Engineer: This helical site on PatD, a cyanobacterial heterocyst frequency control protein, mixes oily side chains with charged and polar ones. How can a minibinder cover the first kind while accommodating the rest?

Target sequence: MLPKSHFPLLSDWLNLLVEFQKIFTSNSDDIDQIFSQWRKIQNYLQTEIMTFEENNIDISAFPQWQSWQRETHRYWKLINTELLFWKSSVSPSTKQKRKESVLQHLQGMIQLTIKNQ

Starting binder: MEREELRALIRELIEALRELLEDLDEDEEEFKALIEALLKKIKNVNSEEEYEEFLDEFMELAEAYFEEHDAA

Predicted complex (target, then binder):
């Protein structure tokens, strides 16, 4: 049985997402803290997840990994866009609507990651 | 809101949209086109009401785009 080398990446990814969820839920007034955590998520996605090659994983597991990789990247792009517009919103009701949408999609990405562990 | 505050918000949004364009890959041409159209339309925004309508309209399009392309 070949070792499954991608599981540490899934665990690290999940921890980054859960930490962001905590920060964004509890203190959405601290813009610097929120985007500092989001940049860590972006950097991990770009340097560890999207660069992960088929040679590092058992070939039988690669289609599922590749599917997860694409889906999580799409979630990240959506949430990244929502965060931009949440930050740019002036109206308190619009800003709250954007925050709720970010949290909803973030929870979806967290569940996607859990299902692939 | 004062006109100078609105101009600062628009400037920051333009910069952020350009950064978003840089982060998108070649296979996201439809979303890039949406953002490029947004960058053209934002030049016509002259009030806080227009600014908020602009954000709402685009975000609805972006959500629809990502949800249609989020096939399981």

Analyst: All structures and binding effects here are computational predictions, with no experimental measurements behind them. The binder's first and third helices begin against target Leu78, Thr81, Leu84 and Phe85, flanked by Lys77, Glu82 and Arg98. Substitutions are always in the binder, and each variant is compared with the parent sequence, the best so far.

Engineer: What happens with Met1Ile, Phe31Leu and Phe66Leu?

Analyst: Predicted affinity is far lower. Met1 lies against target Val90, Phe31 in helix 2 against Thr81, and Phe66 in helix 3 against Lys77 and Leu78. The variant has no reliable placement, so its new contacts are unknown and no single substitution can be blamed.

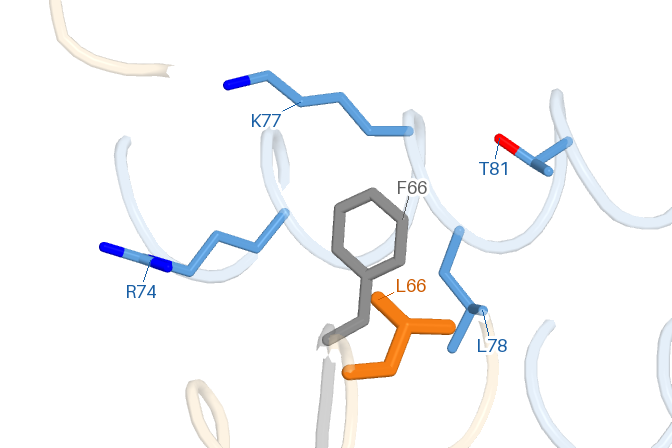
Phe66Leu beside target Lys77 and Leu78, with the old side chain gray, the new one orange and target residues blue. Each close-up shows one of several predicted models, with close polar atoms joined by dashes; the description keeps to bonds found in a majority of the models.

Engineer: And Leu20Glu, Phe58Leu, Phe66Asn and Asp70Gly?

Analyst: Predicted binding is greatly reduced, with no dependable pose. Leu20, in helix 1, grazes target Asn80, Thr81 and Leu84, while Phe58 meets Phe85. Polar groups at 20 and 66 may be costly to bury, outweighing any relief from removing Asp70 near target Glu71.

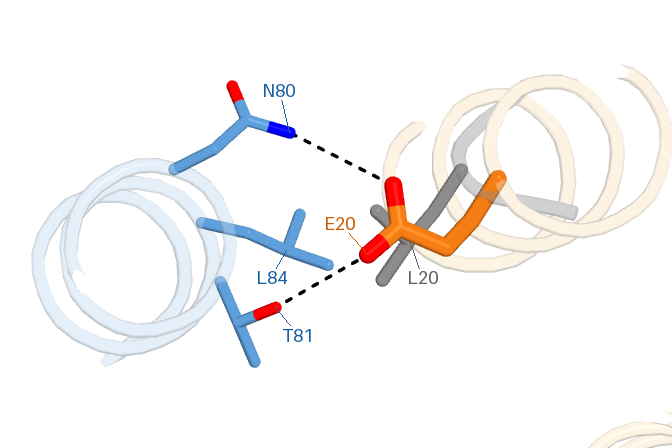
Leu20Glu near target Asn80, Thr81 and Leu84.

Engineer: What about Glu28Ser, Tyr51Phe, Phe58Leu and Met59Tyr?

Analyst: Predicted affinity is lower. Serine cannot keep the salt bridge from loop residue Glu28 to target Lys77, and phenylalanine lacks the hydroxyl that Tyr51 can offer the Ser88 backbone. Met59 touches target Thr81, Glu82, Phe85 and Arg98, but the uncertain pose leaves tyrosine's fit there open.

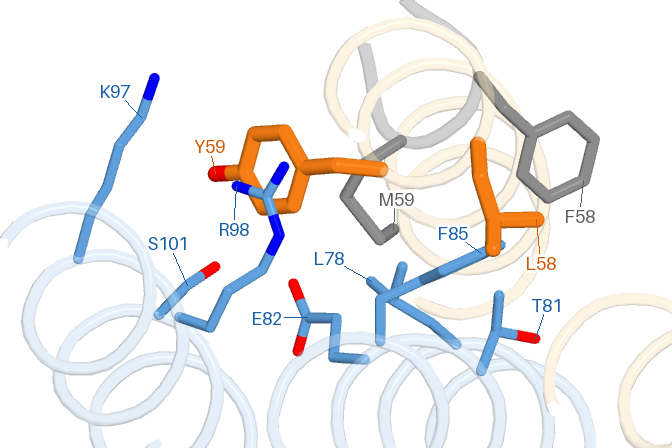
Met59Tyr and Phe58Leu near target Thr81, Glu82, Phe85 and Arg98.

Engineer: How do Ala16Ser, Leu20Phe, Phe66Leu and Asp70Leu fare?

Analyst: Predicted binding is improved, and all four enter the parent sequence. Where Leu20 only grazed the target, Phe20 rests against Trp76, Lys77, Asn80 and Thr81. Leu70 replaces an acid near target Glu71 and meets Arg74 and Tyr75. Ser16 keeps the contact with target Leu84, and Leu66 those with Lys77 and Leu78. Wider nonpolar coverage and less repulsion are plausible causes, though neither is isolated. Binder Glu67 also gains a hydrogen bond to target His105.

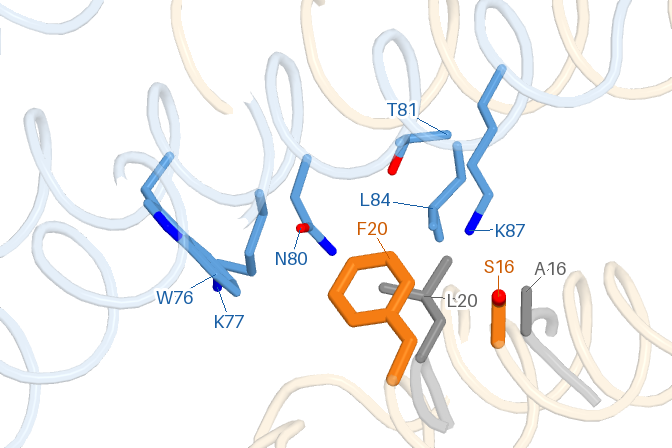
Leu20Phe and Ala16Ser with target Trp76, Lys77, Asn80, Thr81 and Leu84.

Engineer: What follows from Leu13Trp, Glu48Tyr and Tyr51Leu?

Analyst: Predicted affinity is much lower, and the placement is unresolved. Leu13, in helix 1, sits against target Phe85 and Ser88, where tryptophan may be too bulky. Glu48 and Tyr51 both touch target Val90, and leucine at 51 cannot supply the hydrogen bond to Ser88.

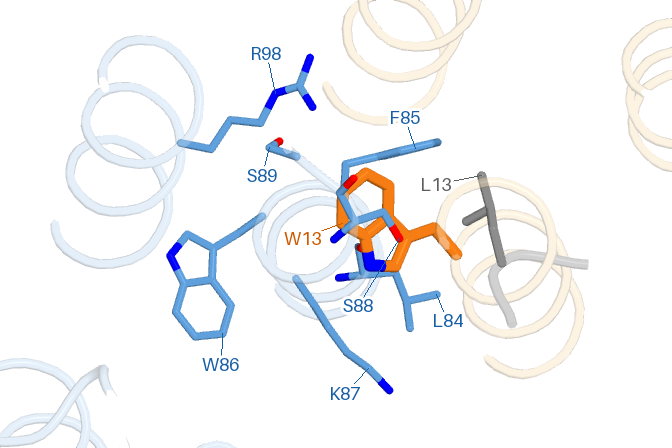
Leu13Trp beside target Leu84, Phe85 and Ser88.

Engineer: Take Asp23Leu, Leu55Asp and Glu67Thr.

Analyst: Predicted binding is sharply reduced. Leu55, in helix 3, covers target Phe85 and Ser88, and a carboxylate probably suits that ring poorly. The hydrogen bonds from Asp23 to target Gln42 and Glu67 to His105 are also at stake. No trustworthy pose separates these effects.

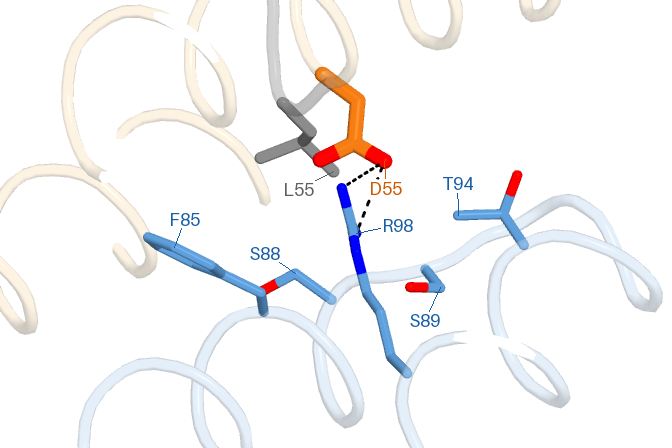
Leu55Asp near target Phe85, Ser88 and Ser89.

Engineer: What do Leu13Gly, Leu24Tyr and Leu66Phe do?

Analyst: They give far lower predicted affinity and no settled complex. Glycine removes the side chain facing target Phe85 and may loosen helix 1. Leu24 and Leu66 both touch target Lys77 and both grow larger, although the starting binder accommodates Phe66.

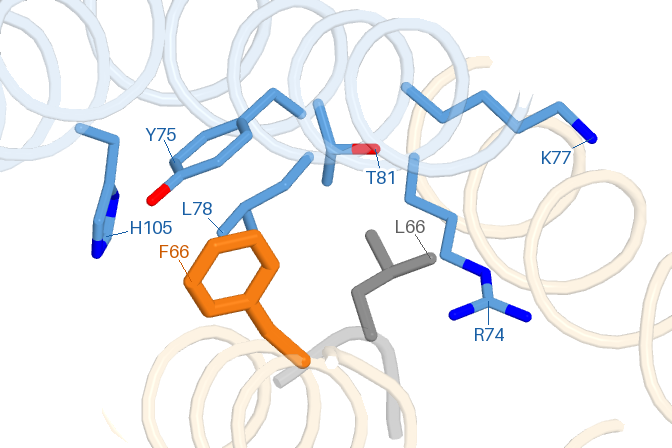
Leu66Phe beside target Lys77, Leu78 and Thr81.

Engineer: And Leu17Ile, Tyr51Phe, Ala62Gly and Leu70Val?

Analyst: Predicted binding is heavily reduced, and the binder's position is uncertain. Leu17 and Ala62 only brush target Leu84 and Thr81, but isoleucine and glycine favor helices less. Tyr51 again loses its hydroxyl, and valine may fall short of target Arg74 and Tyr75.

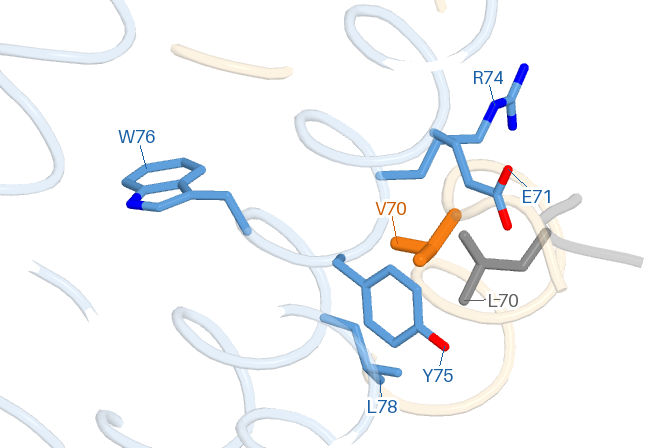
Leu70Val near target Glu71, Arg74 and Tyr75.

Engineer: What about Leu9Ala, Glu12Pro, Leu38Ala and Glu63Pro?

Analyst: Predicted affinity is far lower. Pro12 loses the salt bridge to target Lys87, Ala38 loses contact with Phe85, and position 9 trades a glancing touch on Val90 for one on Ser88. Pro63 removes an acid near target Glu82 and meets Leu78, but prolines inside helices 1 and 3 probably distort them.

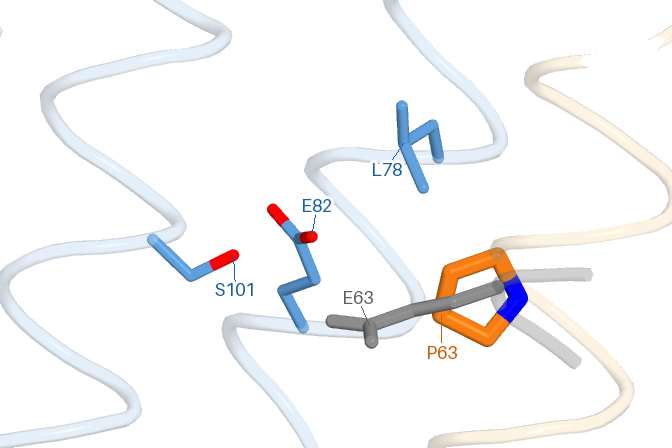
Glu63Pro with target Leu78, Glu82 and Ser101.

Engineer: How about Leu13Met, Leu55Asp and Met59Ser?

Analyst: Predicted binding is again greatly reduced, without a credible pose. All three original side chains touch target Phe85. Methionine remains oily, but aspartate and serine probably leave that ring poorly covered.

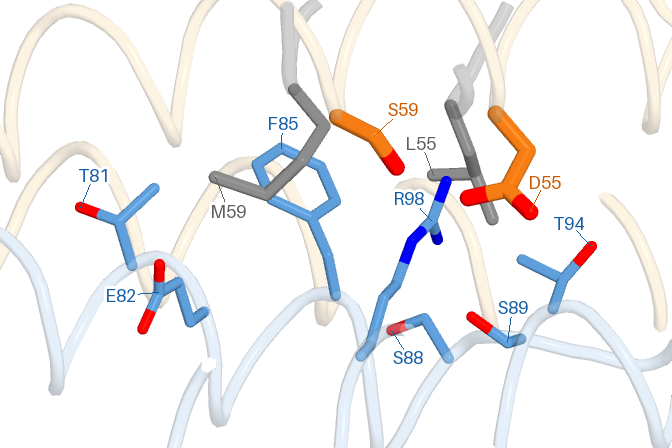
Leu55Asp and Met59Ser near target Thr81, Glu82, Phe85 and Ser88.

Engineer: What comes of Glu12Leu, Ala62Asn and Glu67Asp?

Analyst: Much lower predicted affinity, and no clear docking arrangement. Leucine cannot pair with target Lys87, the shorter aspartate may miss His105, and asparagine may crowd the space beside Thr81.

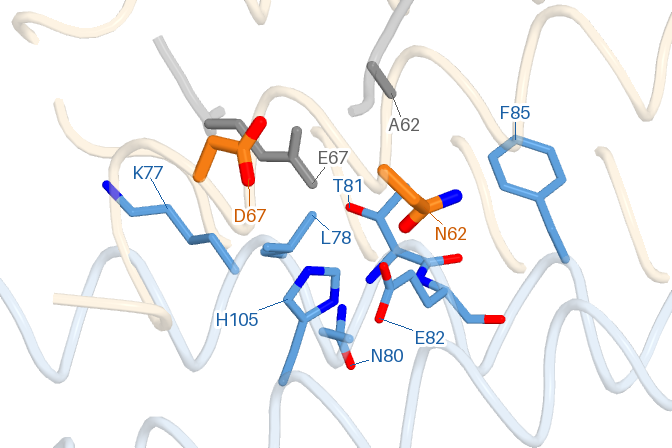
Ala62Asn and Glu67Asp near target Thr81, Phe85 and His105.

Engineer: Consider Glu12Phe, Leu13Phe, Glu48Lys and Leu70Ala.

Analyst: Predicted binding is strongly reduced. The acid paired with target Lys87 goes, a larger side chain faces Phe85, the charge beside Val90 reverses, and little remains to reach Arg74 and Tyr75. With the pose in doubt, any of these could contribute.

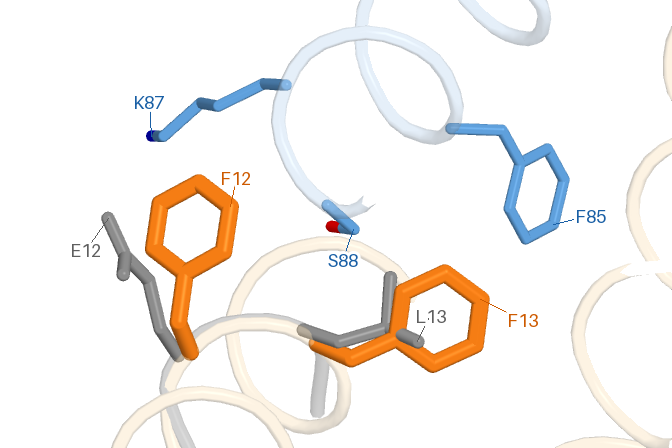
Leu13Phe and Glu12Phe beside target Phe85, Lys87 and Ser88.

Engineer: And Ser16Thr, Phe20Trp, Leu24Phe and Glu63Arg?

Analyst: Predicted binding is essentially unchanged, so the parent sequence stays. Thr16 still meets target Leu84, and Phe24 still meets Lys77. Trp20 hydrogen-bonds to target Thr81 and reaches Leu84, but gives up Trp76, Lys77 and Asn80. Arg63 removes the like-charge pairing with target Glu82 yet only skims Leu78. Binder Leu17 gains contact with target Phe85 as Leu13 loses it, so gains and losses may cancel.

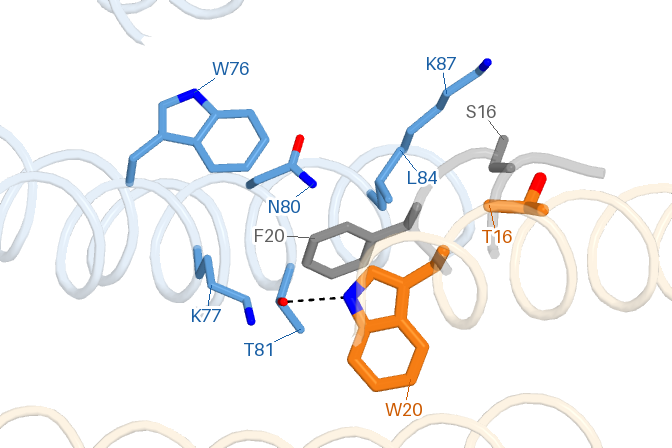
Phe20Trp and Ser16Thr with target Trp76, Asn80, Thr81 and Leu84.

Engineer: What happens with Met1Leu, Ser16Phe, Met59Thr and Leu70Tyr?

Analyst: Predicted affinity is far lower, with no firm placement. Only small residues have been seen to fit at 16, against target Leu84, so phenylalanine may crowd it. Threonine has less reach than Met59 toward target Phe85. The effects at 1 and 70 are unclear.

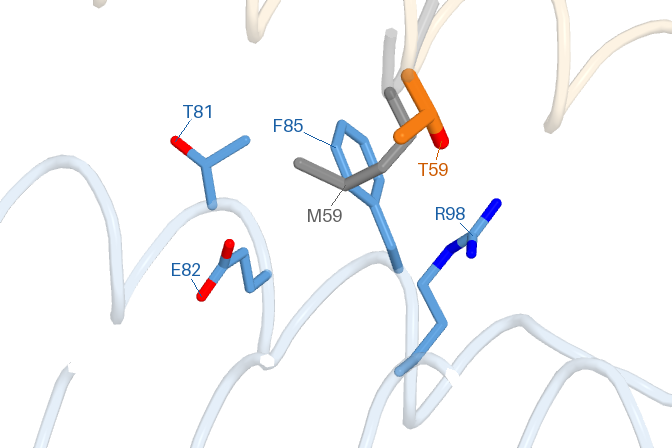
Met59Thr near target Thr81, Glu82, Phe85 and Arg98.

Engineer: How do Leu24Gln, Glu28Asn, Leu55His and His69Leu fare?

Analyst: Predicted binding is markedly reduced. Two loop contacts with target Lys77 are altered, including Glu28's salt bridge, and His69's contact with Arg74 is at risk. Histidine replaces the leucine against target Phe85 and Ser88, but the pose is too uncertain to judge its fit.

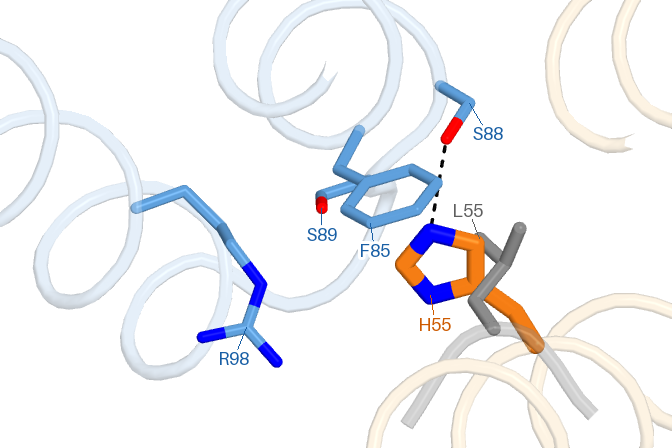
Leu55His beside target Phe85, Ser88 and Ser89.

Engineer: What about Leu9Val, Phe20Arg, Met59Val and Leu66Asp?

Analyst: Predicted affinity is much lower, and no convincing complex emerges. Arginine at 20 would bring positive charge near target Lys77, aspartate would face oily Leu78, and valine at 59 may cover less of Phe85. Leu9's faint contact with target Val90 explains little.

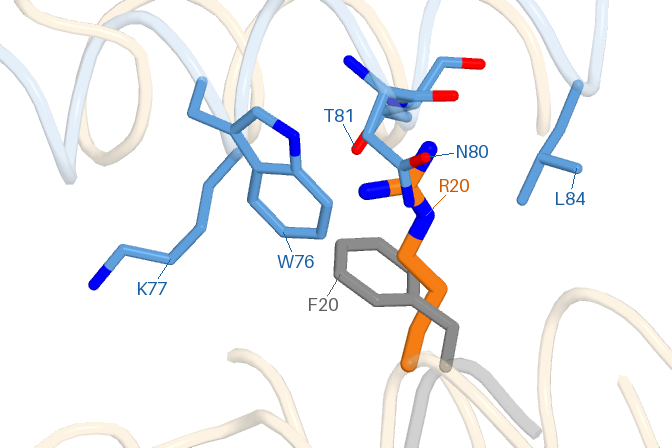
Phe20Arg near target Trp76, Lys77, Asn80 and Thr81.

Engineer: And Leu55His, Phe58Leu and Met59Tyr?

Analyst: Predicted affinity is far higher, and these three are carried forward. His55 keeps leucine's contacts with target Phe85 and Ser88, reaches Ser89, and hydrogen-bonds to Ser88 and the Phe85 backbone. Leu58 rests on target Phe85, which Phe58 only grazed in the parent sequence. Tyr59 gives up target Thr81 and Glu82 but lies against Phe85 and Arg98. Binder Leu17 also reaches Phe85, and Glu52 bonds to target Thr94.

The trio probably encloses Phe85 while satisfying nearby polar groups. Each substitution also appears in a variant with reduced predicted binding, so context matters and none earns the credit alone.

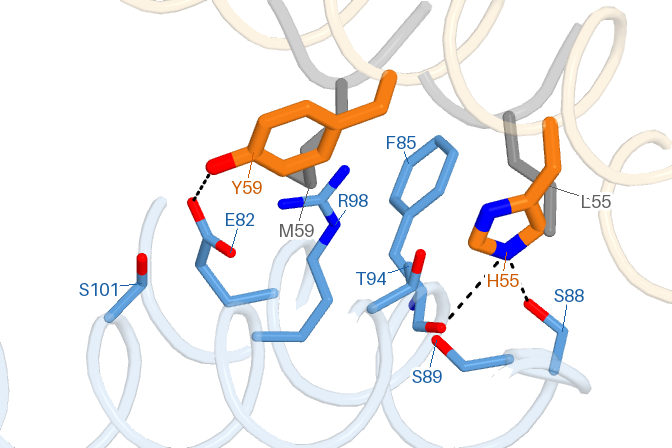
Leu55His and Met59Tyr with target Phe85, Ser88, Ser89 and Arg98.

Engineer: Which design is best overall?

Analyst: That last variant, which combines Ala16Ser, Leu20Phe, Leu55His, Phe58Leu, Met59Tyr, Phe66Leu and Asp70Leu. Its modelled interface is confident, and its predicted affinity is far higher than at the start.

Final binder: MEREELRALIRELIESLREFLEDLDEDEEEFKALIEALLKKIKNVNSEEEYEEFHDELYELAEAYLEEHLAA

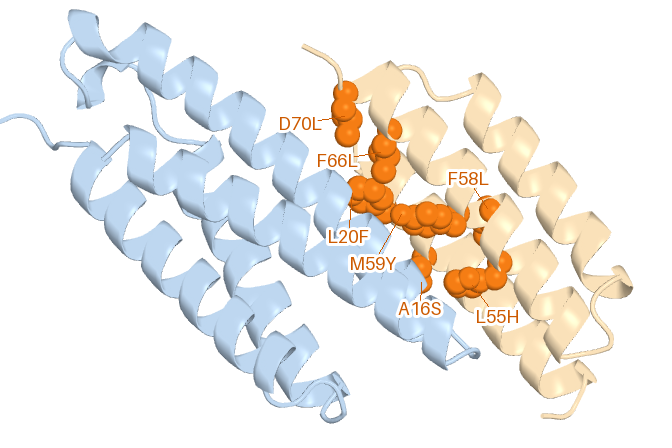
The whole final complex, with the target pale blue, the binder pale orange and side chains that differ from the start as orange spheres.

Engineer: So what does this target want from a binder?

Analyst: The predictions favor surrounding target Phe85, using leucines at binder positions 13, 17 and 58, alanine at 62, tyrosine at 59, and a histidine at 55 that both packs and hydrogen-bonds. They favor a small residue at 16 against target Leu84, an aromatic at 20 near Asn80, and leucines at 24, 66 and 70 along Arg74, Lys77 and Leu78. At the polar edge, binder Tyr51 bonds to the target's Ser88 backbone, Glu52 to Thr94, and Asp56 pairs with Arg98.

They disfavor variants with acids at 20, 55 or 66, short side chains at 59, large changes in size at 13, or proline and glycine within the helices. Since substitutions always come in groups, these preferences remain inferences about combinations.